User: The target is the Methylated-DNA-[protein]-cysteine S-methyltransferase DNA binding domain-containing protein from Bacteroidota.

Target sequence: MSKKKTWREKLNEFKEKTHVITPEWEEKLGKGKILIPKALDIERLINNTEKGELLTNDIIREILAKEKKVKVTAAIPTGIYLKIIALAAEEERPIQKDNITPYWRVLKPDGSINIKYPGGAEIQMALLESEGHSIEHGQGKRPPKIISFENKLKTNF

Starting minibinder: SEKEEKEFEELFEFLSKSEKAREALYEFGEDVGNLLEDPKERKRVMKLLEAVKKYAKDPKKFKKALRKLIDFIKDLGGFVSYADFIEFFIILAN

Computed backbone of the complex, before any changes:
Amino acid sequence: MSKKKTWREKLNEFKEKTHVITPEWEEKLGKGKILIPKALDIERLINNTEKGELLTNDIIREILAKEKKVKVTAAIPTGIYLKIIALAAEEERPIQKDNITPYWRVLKPDGSINIKYPGGAEIQMALLESEGHSIEHGQGKRPPKIISFENKLKTNF
Amino acid sequence: SEKEEKEFEELFEFLSKSEKAREALYEFGEDVGNLLEDPKERKRVMKLLEAVKKYAKDPKKFKKALRKLIDFIKDLGGFVSYADFIEFFIILAN
């Protein structure tokens, strides 16, 4: 029997942390605290979206900062946890079918897709198209972008 | 870009001066490496992390290894800047 940790198990190992912004950094970041979010809180926000709705990394960060009453949510762990959430969802797809965490709804702030998700751009594009979104294909190495994505952003939780 | 190079220099200086920040980088880098599914990517990040640890007291070699490691992690997230790393390691070092 395999004892390899699932992506779901790895996702639960990342704990929430907050730190006070030091005076050295207040001009750049402001006064208050910085949040390293819990990955499950990010997943909860994604699971509260419906077909046709979208999120961005910065919206997730803003919502969590408001919920936790901190000045800013750290960008690096938010991005990495999104990839792990996507890996866990796809790992669970054989059992949960279409009831997996809809990670494909999370875009970069400019509305482009995240090619670091499982299966790359093609899988994310197909999932978004199945939910009624139209995609503008970039030239060269530009990632695809959701047409009129701003009108579909969920900003109220 | 010139802005990006300035931000990287700031990150490099911060990590050069703070043992706590370096230890946070090592721990985070290992977590990232252990989460990578592709064995080639995992091997690459672990090798870069080893170089960063080995050369912590050699500014030229540390800077070179650090840039490669940070660029690798930056590419994984698909959005972050070098300034985001400064923000992050300040959190972890405090």

All structures and outcomes here are computed rather than measured.

What's the predicted effect of the binder change N94Q?

Advisor: Positive. The starting design has no reliable placement on the target. With the longer glutamine, the binder's last residue rests against target T22 and hydrogen-bonds to its side chain and backbone, probably thanks to the extra reach. This variant becomes the reference, the best design so far, on which the next change is made.

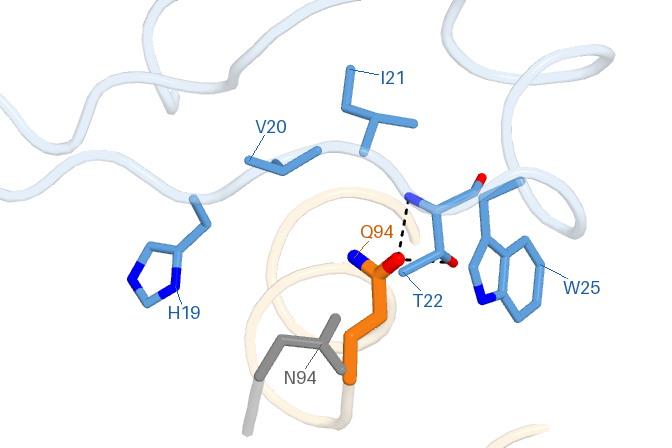
N94Q near target V20, T22 and W25, with the old side chain gray, the new one orange and target residues blue. Here and below, any dashes link polar atoms that lie close in one sampled model; only those that persist from model to model count as bonds in the text.

User: Relative to the reference, is the F14A variant tighter or looser?

Advisor: Looser, by prediction. Binder F14, in helix 1, lies against target W25, and alanine keeps no steady contact. Binder I86 and E87 gain contacts, but Q94 loses a hydrogen bond to target T22. The aromatic pairing seems hard to replace, and F14 stays.

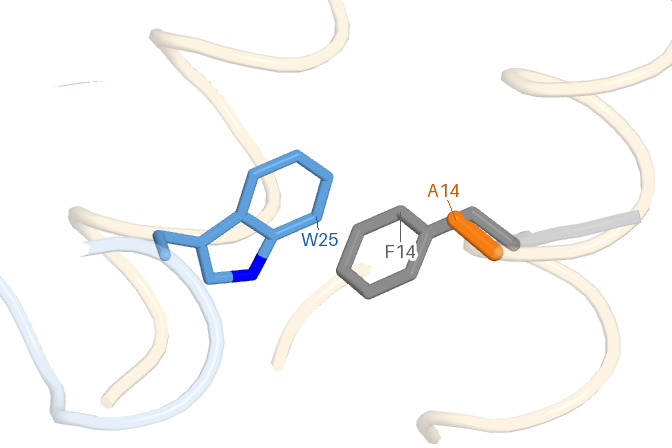
F14A beside target W25.

User: Does I91F bring about stronger binding?

Advisor: No, predicted binding weakens. Binder I91, in helix 5, nestles against target strand residues H19 and I34. With phenylalanine the binder's placement becomes uncertain, perhaps because the ring is too bulky.

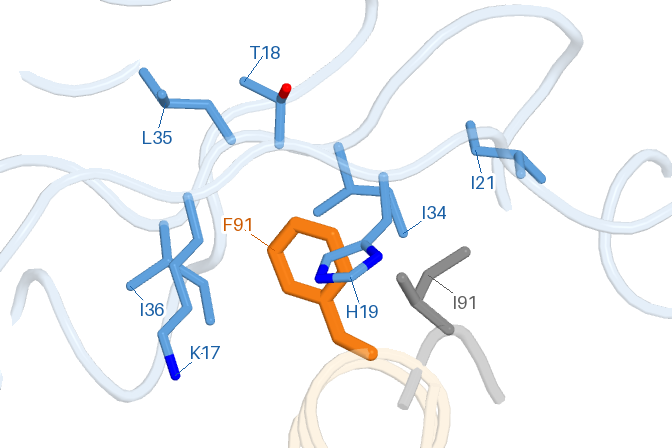
I91F near target H19, I34 and I36.

User: What's the verdict on E87W?

Advisor: Unfavorable: weaker predicted binding. Binder E87, also in helix 5, touches target L29. The tryptophan variant has no dependable pose, so a poor fit for its large, rigid ring is only an inference.

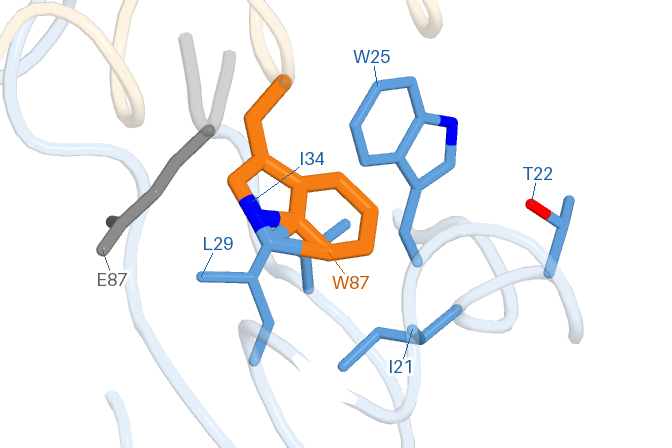
E87W near target W25, L29 and I34.

User: Does E10A improve complementarity at the interface?

Advisor: No, modelled binding worsens. Binder E10, in helix 1, forms a salt bridge with target K28. Alanine cannot pair with that charge, which may be partly why the binder no longer docks convincingly.

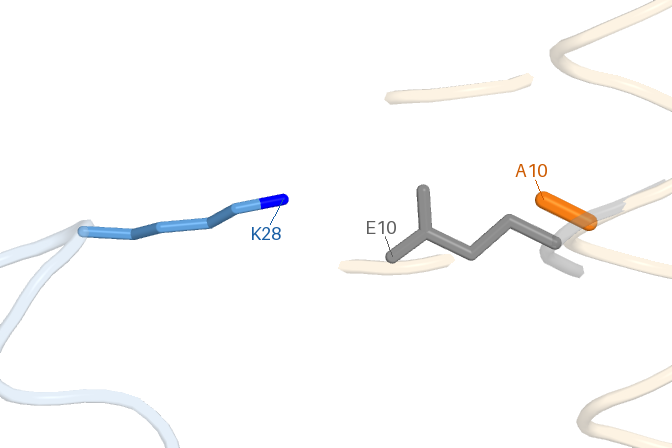
E10A beside target K28.

User: If the binder carried I86L, would binding get stronger?

Advisor: Yes, it is expected to. In helix 5, binder I86 only grazes target K28, whereas leucine, branching farther from the backbone, packs against it. The backbone of binder L35 also gains a hydrogen bond to target K10. Binder E10 loses its salt bridge, so that pairing appears not to be essential. I86L joins the reference.

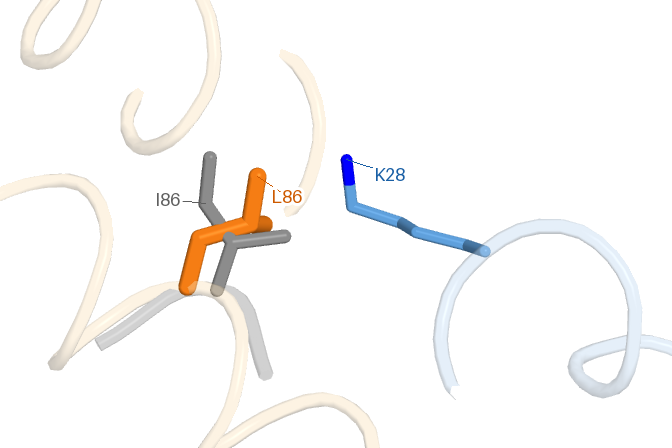
I86L beside target K28.

User: What's the effect of Q94N?

Advisor: Negative, by prediction. In the current reference, binder Q94 hydrogen-bonds to the target's V20 and T22 backbone and T22 side chain, and leans on target I21, T22 and W25. Asparagine keeps only the packing with T22, suggesting that its amide falls short.

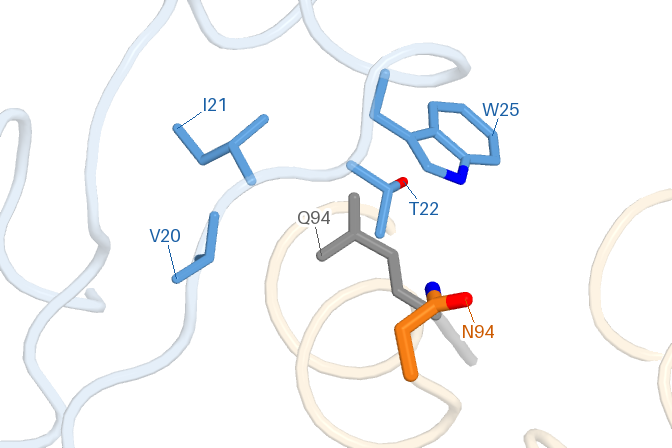
Q94N near target V20, I21, T22 and W25.

User: Is the Q94T variant tighter or looser than the reference?

Advisor: Looser, as modelled. Threonine merely brushes target T22 and W25 and makes none of glutamine's hydrogen bonds. Binder L35 and E37 also lose their polar links to target K10. As in the previous trial, polarity without length seems insufficient.

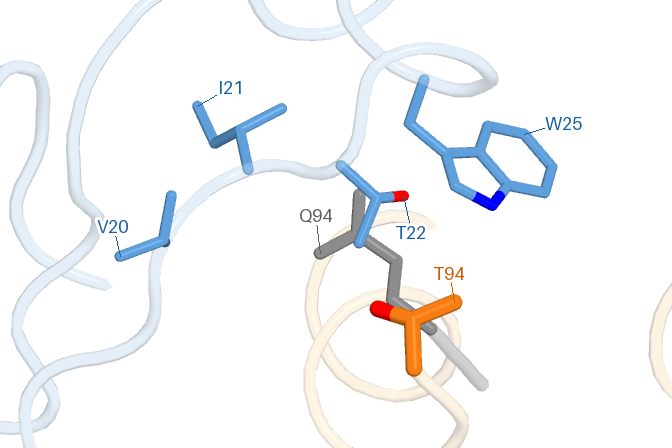
Q94T near target V20, I21, T22 and W25.

User: Does I91Y give stronger binding than the reference?

Advisor: No, computed binding weakens. Tyrosine hydrogen-bonds to target H19 and trades packing on target I34 for I36. Elsewhere, binder E10 regains its salt bridge and binder V80 meets target A75, but binder L35 and Q94 each lose a hydrogen bond. Both aromatics tried at 91 fare worse, suggesting that this spot suits the more compact isoleucine.

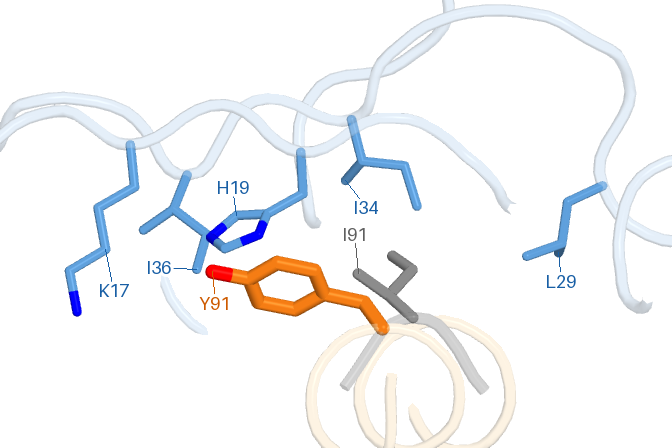
I91Y near target H19, I34 and I36.

User: What's the binding verdict on G77Y?

Advisor: Favorable: much stronger predicted binding. Binder G77, in helix 4, has no side chain and hardly reaches target G79 and I80. Tyrosine lies against I80 and K83 of that target helix, while its backbone hydrogen-bonds to target N114. Binder E87 gains a hydrogen bond to the backbone of target A75, though binder L35 loses contact with target K10 and F14. The ring probably helps by covering the isoleucine and the lysine's nonpolar stem. G77Y is carried forward.

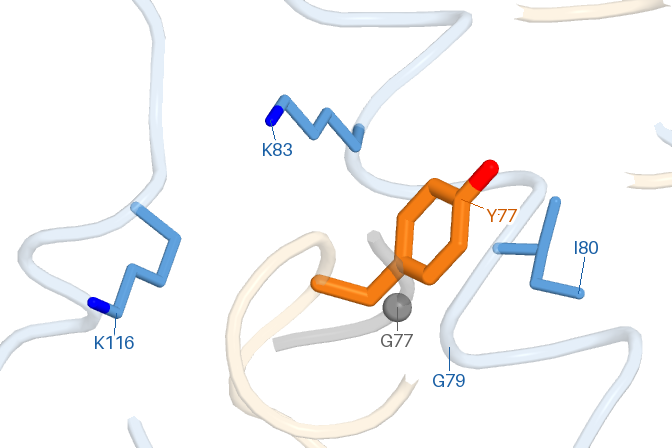
G77Y near target G79, I80, K83 and K116.

User: Does V80F improve complementarity with the target?

Advisor: Yes, predicted binding improves. From a loop, binder V80 touches only target I76, while phenylalanine spans target I76, G79 and I80. Burying more of this hydrophobic helix face apparently outweighs the packing lost between binder E37 and target K4, and between binder I90 and target K28. V80F enters the reference.

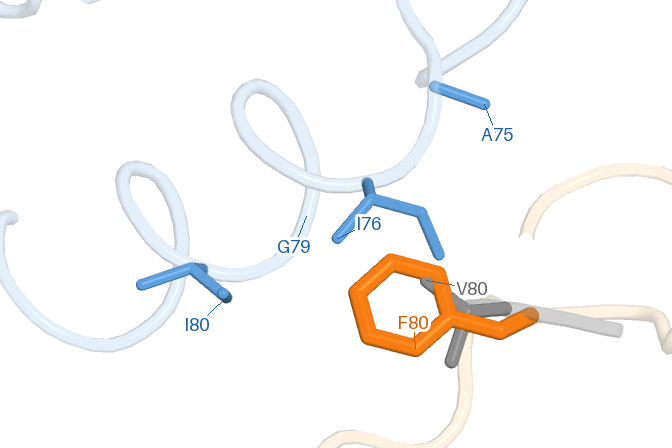
V80F near target A75, I76, G79 and I80.

User: If the binder carried E37L, would it bind more strongly?

Advisor: No, predicted binding stays about the same. Binder E37, in a loop, forms a salt bridge with target K4 and rests on target W7. Leucine keeps only the W7 contact, so the charge seems to add little. The reference retains E37.

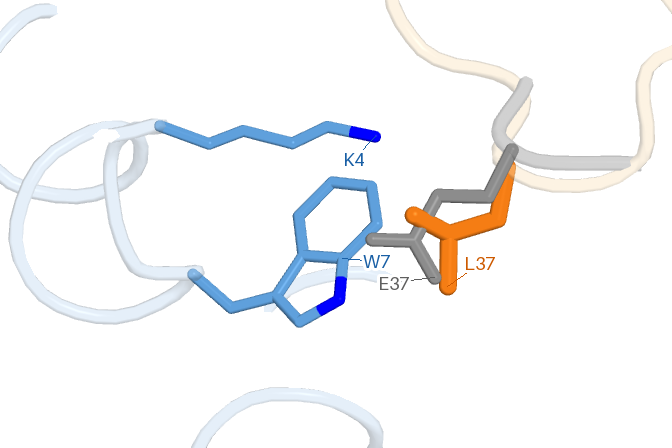
E37L beside target K4 and W7.

User: What's the effect of E87R?

Advisor: Neutral, by prediction. Arginine gives up glutamate's salt bridge with target R61 and its hydrogen bond to target A75, but still touches target L29. Together with the tryptophan trial, this suggests that a flexible side chain matters more here than its charge. E87 stays.

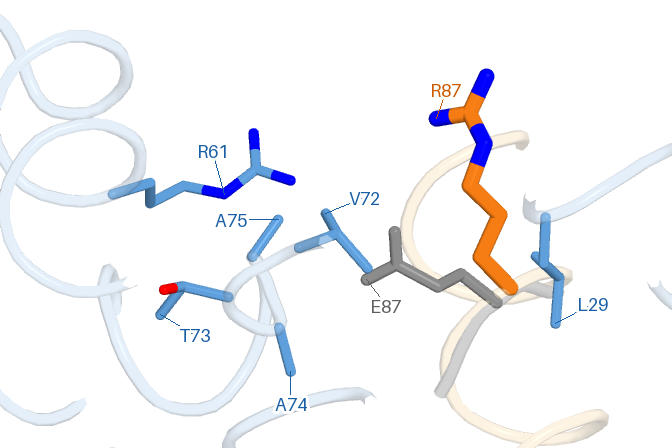
E87R near target L29, R61 and A75.

User: Is the E37M variant a tighter or a looser binder?

Advisor: Neither; predicted affinity roughly matches the reference. Like leucine, methionine loses the bridge to target K4 and stays against target W7, which all three side chains can apparently do adequately. The change is not kept.

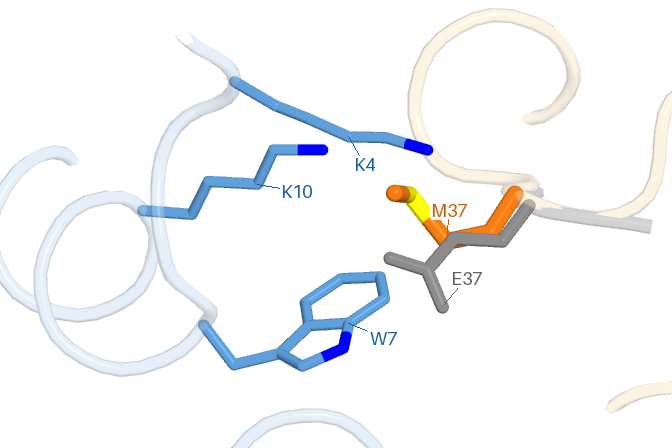
E37M near target K4, W7 and K10.

User: Does F80W bring about stronger binding?

Advisor: No; modelled binding is about level with the reference. Tryptophan covers the same target I76, G79 and I80 and adds a hydrogen bond to the backbone of target A75. Meanwhile binder E37 loses its salt bridge and binder F79 loses contact with target G79. Gains and losses may cancel, and F80 remains.

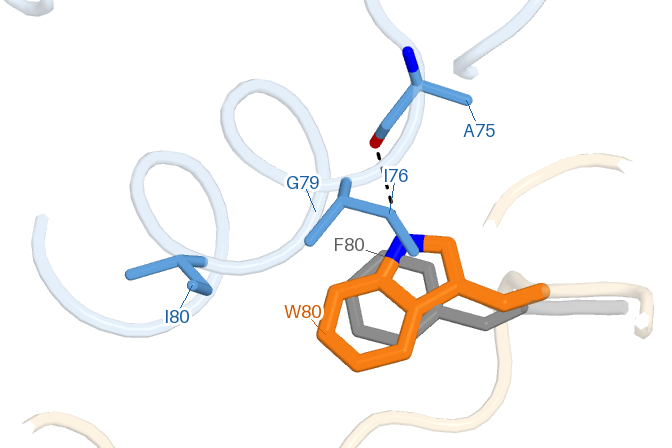
F80W near target A75, I76, G79 and I80.

User: What's the verdict on F79N?

Advisor: Indifferent: no real change in predicted binding. Binder F79, in a loop, touches target N57, G79, L82, K108, N114 and Y117, while asparagine reaches only K108. The contacts don't explain why losing so much costs so little. The reference keeps F79.

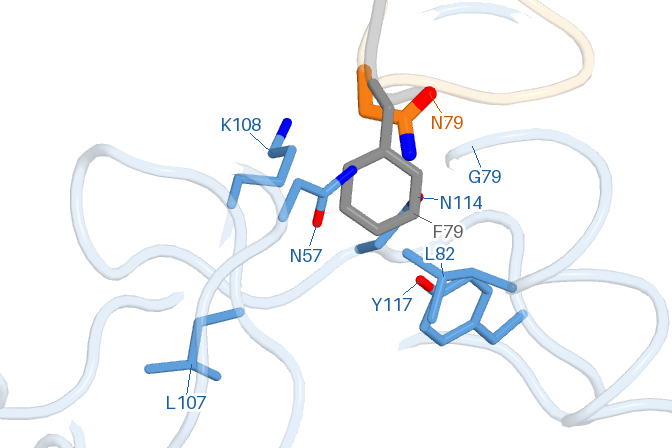
F79N near target N57, L82, K108, N114 and Y117.

User: Which design is best overall?

Advisor: The one carrying G77Y, V80F, I86L and N94Q, which has a confidently modelled interface and is predicted to bind far better than the start.

Its sequence: SEKEEKEFEELFEFLSKSEKAREALYEFGEDVGNLLEDPKERKRVMKLLEAVKKYAKDPKKFKKALRKLIDFIKDLYGFFSYADFLEFFIILAQ

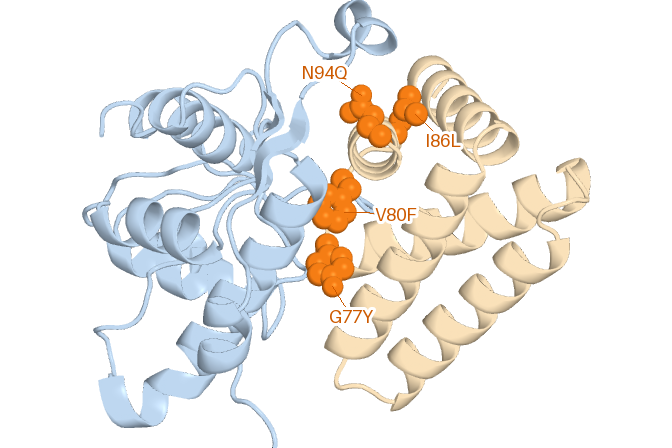
The whole final complex, with the target pale blue, the binder pale orange and side chains that differ from the start as orange spheres.

User: What does this target want from a binder?

Advisor: The predictions favor aromatic cover for the target helix bearing I76, G79, I80 and K83: tyrosine at binder position 77, the largest gain, and phenylalanine or tryptophan at 80. They also favor binder F14 against target W25, leucine at 86 against target K28, isoleucine at 91 against target H19 and I34, and glutamine at 94, long enough to hydrogen-bond with target V20 and T22. Glutamate is preferred to alanine at binder position 10.

Binder positions 37, 79 and 87 are more forgiving, accepting leucine or methionine, asparagine, and arginine, respectively. The predictions argue against alanine at 14, shorter polar side chains at 94, aromatic rings at 91 and tryptophan at 87.